The surface covered by this nanobody lay on CpdA, a cyclic AMP phosphodiesterase from Pseudomonadota. It took in parts of two helices bearing acidic side chains, a largely nonpolar loop running into a strand, and neighbouring loops. All structures were computed, and whether a mutation strengthened, weakened or maintained binding was likewise calculated rather than measured.

Target sequence: MPGFIQITDAHIVSPGALAYSRSDTAEALRRAVETINAKLPHWGGIDCAIVTGDLTDHGTPEEYAHFLSIMDELALPWLAIPGNHDQRDPMRKALAGASWLPDAGPLHWVRDFGPFSVIGLDTLLEGAHHGMLCDAGMAFLDTTLSAIGDQPAIVATHHPYIHTGIPAMDADNLRNGAGVIARLEAHPGPVRMVSGHVHRAVAGQLGRVTCQISPATCHAVLTDHRAGLDPHLVLEPGAVTLHRWVEQPGAGLVSDVIPTGIFPGPWPFED

Starting nanobody: QVQLVESGGGLVQPGRSLRLSCAASGYSGLIKNMAWYRQAPGKQRELVASITSKGYTNYADSVKGRFTISRDNGKNTVYLQMNSLKPEDTAVYYCNVRNEQYWGQGTQVTVSS

Residues were numbered sequentially along each chain, not by an antibody scheme. Every mutation was made in the nanobody, on the best design so far, called the template.

Trial 1 combined N99S and E100I in CDR3. N99 had rested against target W78 and hydrogen-bonded to its backbone, while E100 had bonded to target S99. Predicted affinity fell sharply, and no reliable binding pose emerged. Isoleucine's lack of a polar side chain may have mattered, but the two effects could not be separated.

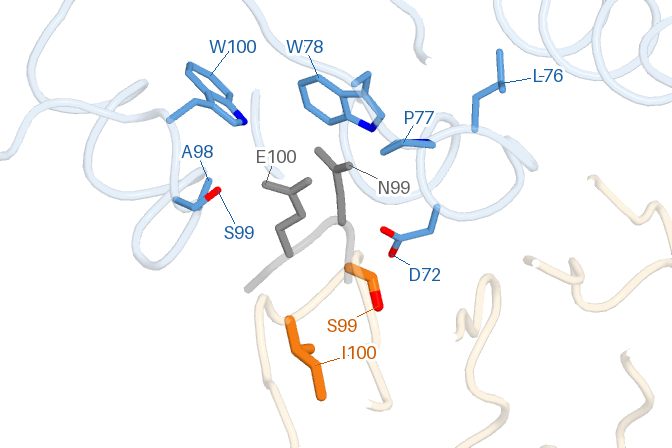
N99S and E100I laid onto the template's pose near target W78 and S99, with old side chains gray, new ones orange and target residues blue. The close-ups each come from a single predicted structure, whose polar contacts are dashed; some don't hold up in repeat predictions, and the text doesn't count them.

Trial 2 paired N33G in CDR1 with S50D in CDR2. The old residues had hydrogen-bonded to the backbone of target L74 and A75, respectively. The pair was expected to reduce affinity greatly, and the complex could not be modelled with confidence. Either removing the amide or putting a charge against a nonpolar loop could have been responsible.

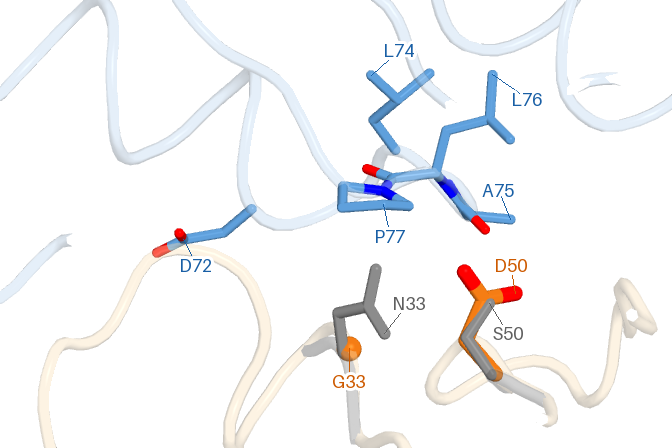
N33G and S50D laid onto the template's pose beside target L74 and A75.

Trial 3 made K54S and N99S, changing CDR2's salt-bridge partner for target E34 and CDR3's contact with target W78. Predicted affinity held about level, and the template stayed. Serine 54 only grazed target E73, but serine 99 preserved the W78 contacts, and binder E100 gained a salt bridge to target R111. Serine's tolerance here cast suspicion on E100I in trial 1.

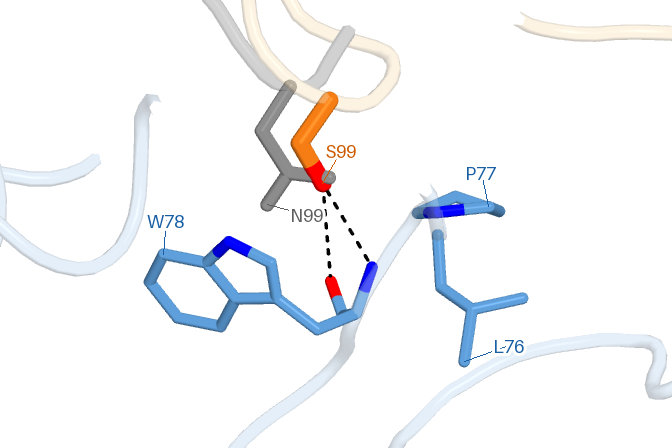
N99S beside target L76, P77 and W78.

In trial 4, Y56R replaced a CDR2 ring that had lain against target N37 and A38. Predicted affinity fell. Arginine kept those contacts and paired with target E34, but binder K54 lost its bridge to E34, and binder K32 its bridge to target E73. The new charge apparently displaced an existing pairing instead of adding to it.

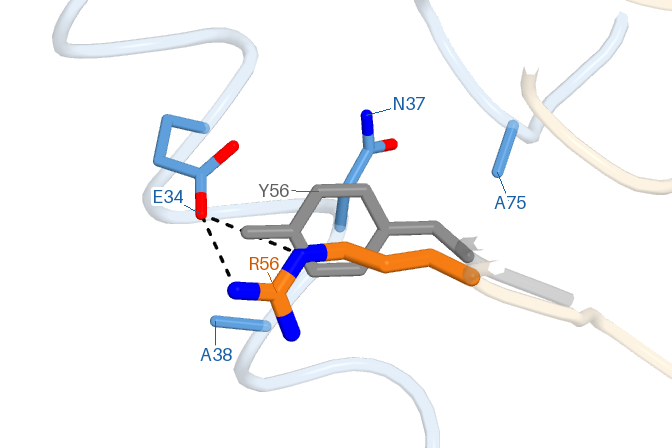
Y56R near target E34, N37 and A38.

Trial 5 tested R98H, at a CDR3 arginine that had formed a salt bridge with target D72. Affinity was predicted to stay much the same, so the template was retained. Histidine hydrogen-bonded to D72, which perhaps sufficed, although binder K32 also lost its bridge to target E73.

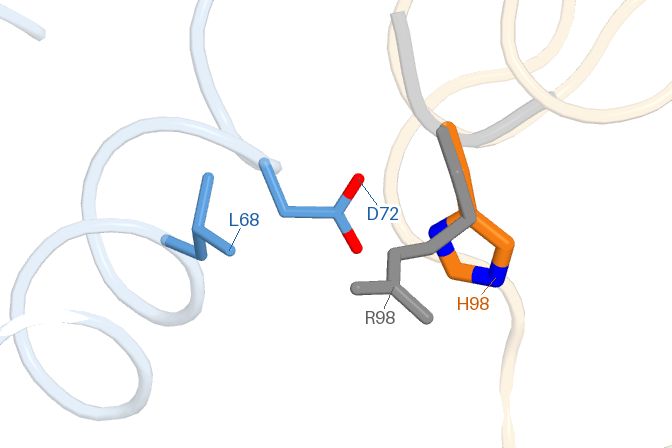
R98H near target L68 and D72.

Trial 6 brought together Y56Q and N99E, whose original side chains had contacted target N37 and A38, and target W78, respectively. Predicted affinity dropped steeply, leaving no trustworthy pose. The missing ring, an extra acid facing an acidic surface, or both might have explained it.

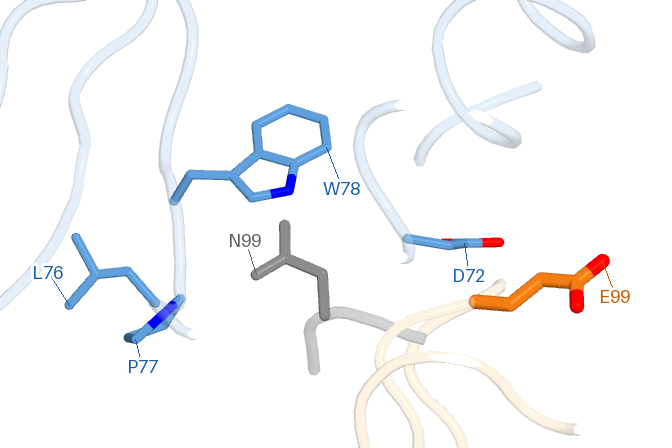
N99E laid onto the template's pose near target D72, P77 and W78.

Trial 7 made N33D alone, at the asparagine bonded to the backbone of target L74. This was expected to reduce affinity severely, and again no dependable pose was found. Aspartate has nearly the shape of asparagine, but its side chain cannot donate a hydrogen bond, and its charge was probably unwelcome near target D72 and E73.

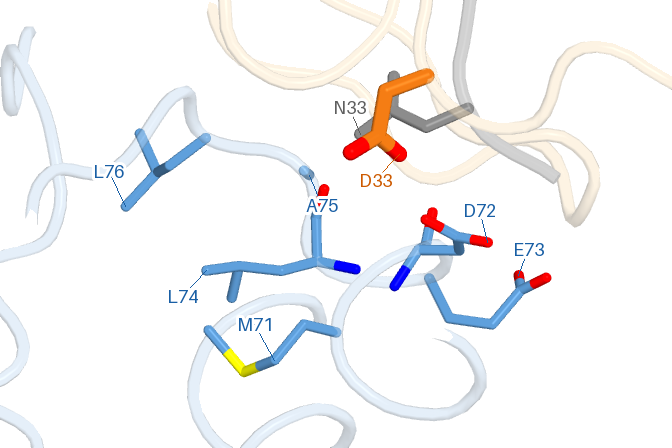
N33D beside target D72, E73 and L74.

In trial 8, K54R exchanged the lysine paired with target E34 for another basic residue. Predicted affinity fell. Arginine formed the same salt bridge, so the contacts did not explain the decline.

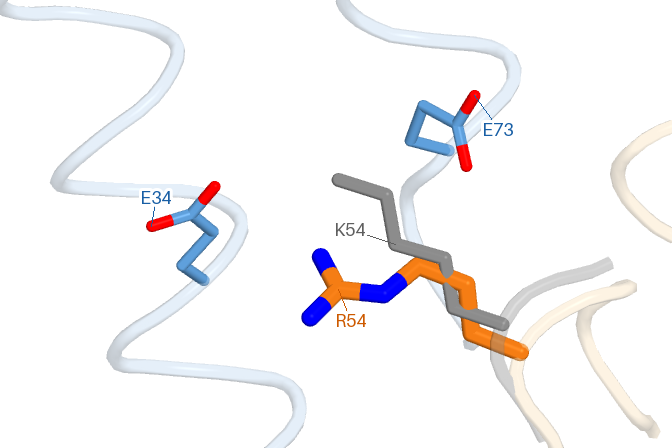
K54R near target E34 and E73.

Trial 9 combined Y56H with Q101R in CDR3. Y56 had lain on target N37 and A38, and Q101 had bonded to the backbone of target A96. Predicted affinity rose, and this variant became the template. H56 kept the helix contacts, while R101 leaned on target L68 and formed a salt bridge with target D72. Binder N33 gained contacts with D72 and E73 of the target, although binder K32 lost its E73 bridge and binder E100 its bond to target S99. A smaller ring and a well-placed charge could both have helped.

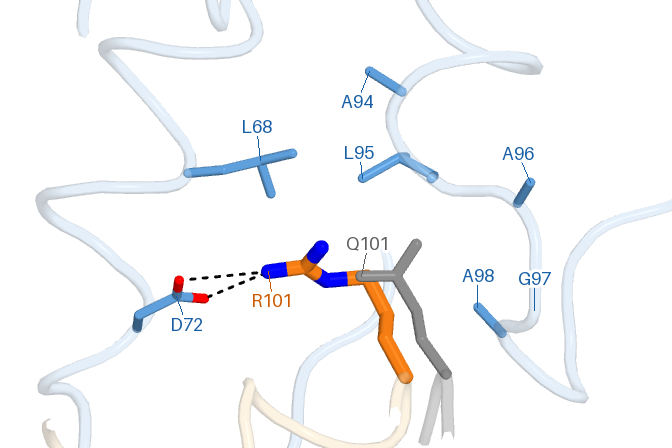
Q101R near target L68, D72 and A96.

Trial 10 joined K32R in CDR1 to the reversion H56Y. K32 had bonded to the backbone of target S69 and lain across D72 and E73, while H56 had touched target N37 and A38. A large fall in predicted affinity followed. Both new residues kept the packing, but R32 lacked the S69 bond, and binder N33 lost contacts with target E73 and L74. Either larger side chain might have shifted the fit.

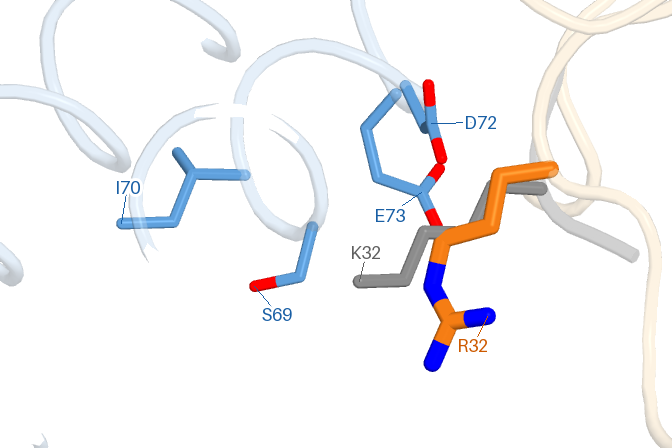
K32R near target S69, D72 and E73.

Trial 11 made S53A in CDR2, where serine had hydrogen-bonded to target E73 through both side chain and backbone. The mutation was expected to reduce affinity. Alanine made no lasting contact, and binder N33 lost its backbone bonds to target D72 and E73. The hydroxyl probably helped hold both loops against the helix end.

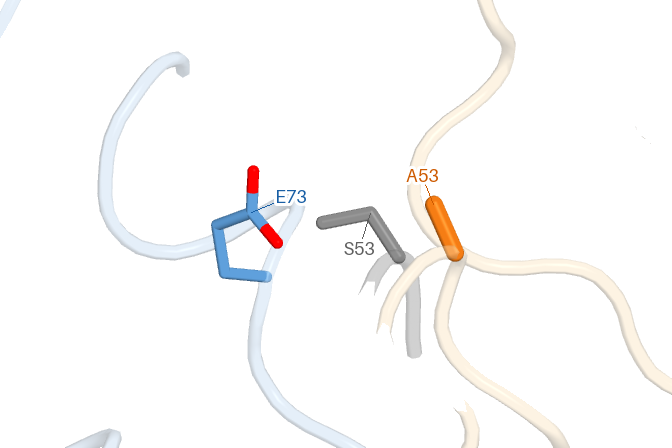
S53A beside target E73.

Trial 12 revisited R98H, with the arginine now packed against target D72 as well as salt-bridged to it. Predicted affinity rose, and the mutation was carried forward. Histidine still rested on D72, without the bridge. Since binder R101 now paired with that aspartate, a second arginine may have been surplus, which would fit the neutral result in trial 5.

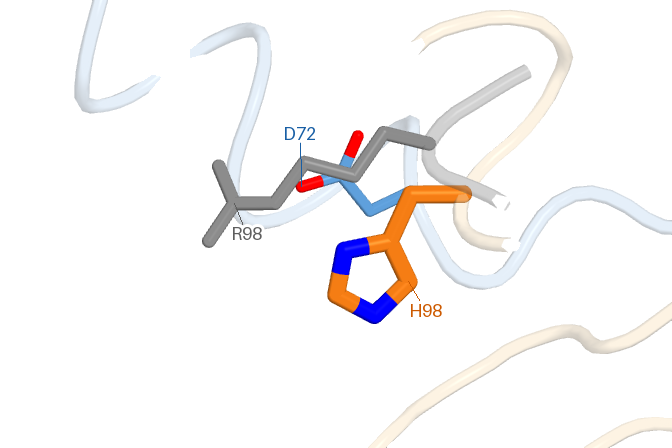
R98H beside target D72.

In trial 13, N33K changed a residue that had hydrogen-bonded along the target from D72 to L74. Predicted affinity fell a long way. Lysine reached the backbone of target L74 and L76 and touched A75, but the D72 and E73 contacts vanished, and binder T52 and S53 also lost contacts with E73. With either charge faring poorly, the site seemed to need a short, neutral amide.

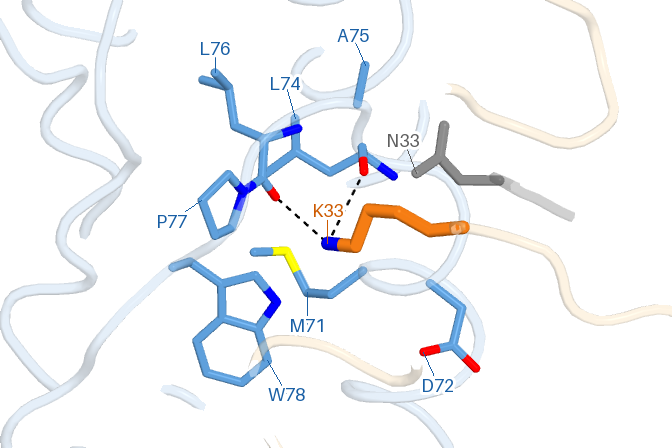
N33K near target D72, L74, A75 and L76.

Trial 14 introduced S50M, replacing the serine bonded to the backbone of target A75. It was expected to enhance affinity and entered the template. Methionine lay against target A75 and L76, binder T52 gained a bond to target E73, and binder N33 shifted its contacts toward target D72. Covering the nonpolar loop probably outweighed the lost hydrogen bond.

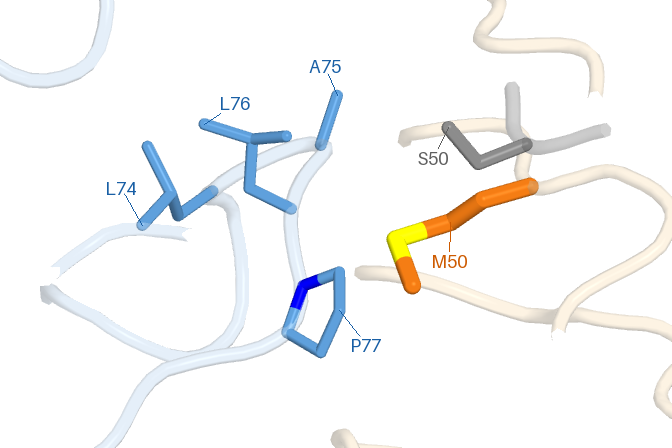
S50M beside target A75 and L76.

Trial 15 tested K32R alone, at the lysine touching target S69, D72 and E73. Predicted affinity was essentially unchanged, and lysine was retained. Arginine kept the S69 bond and added a salt bridge to D72, perhaps redundant beside binder R101. This pointed toward H56Y as the trouble in trial 10, although the template had changed in between.

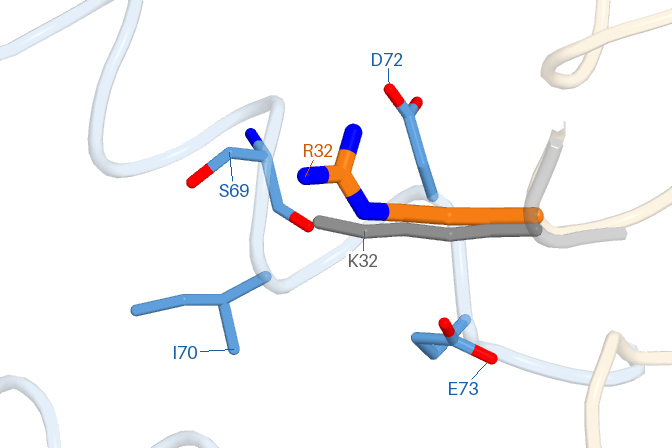
K32R near target S69, D72 and E73.

The best design overall came from trial 14 and carried S50M, Y56H, R98H and Q101R. Its predicted affinity stood far above that of the start, and its interface was modelled with confidence.

Final nanobody: QVQLVESGGGLVQPGRSLRLSCAASGYSGLIKNMAWYRQAPGKQRELVAMITSKGHTNYADSVKGRFTISRDNGKNTVYLQMNSLKPEDTAVYYCNVHNERYWGQGTQVTVSS

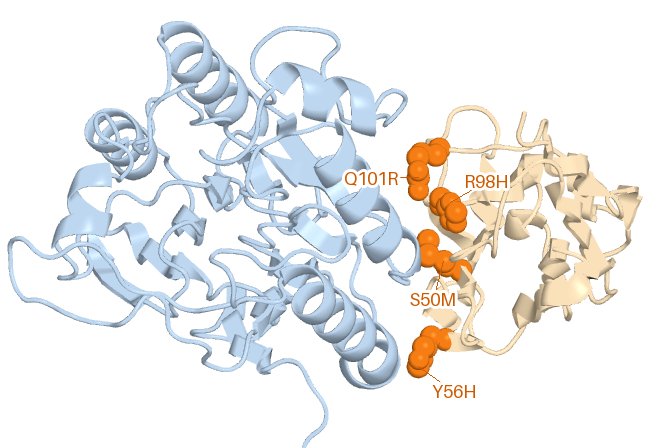
The final complex, with the target pale blue, the nanobody pale orange and the side chains that differ from the start as orange spheres.

Taken together, the predictions favored a binder centred on the target's acidic helix end, D72 and E73, and the loop after it. That helix end was best met by asparagine at binder position 33, a hydroxyl at 53, a basic residue at 32, and histidine at 98 alongside arginine at 101. Target A75 and L76 suited a flexible nonpolar side chain at binder position 50. At the edges, the favored design placed histidine 56 on target N37 and A38, lysine 54 by target E34, and glutamate 100 by target S99, though none was shown to be essential on its own.

The predictions disfavored either charge at binder position 33, loss of the hydroxyl at 53, and arginine at 54 or 56. Acids at 50 or 99 and isoleucine at 100 were suspect, but were tried only in pairs. On this acidic surface, an added salt bridge was not by itself enough to raise predicted affinity.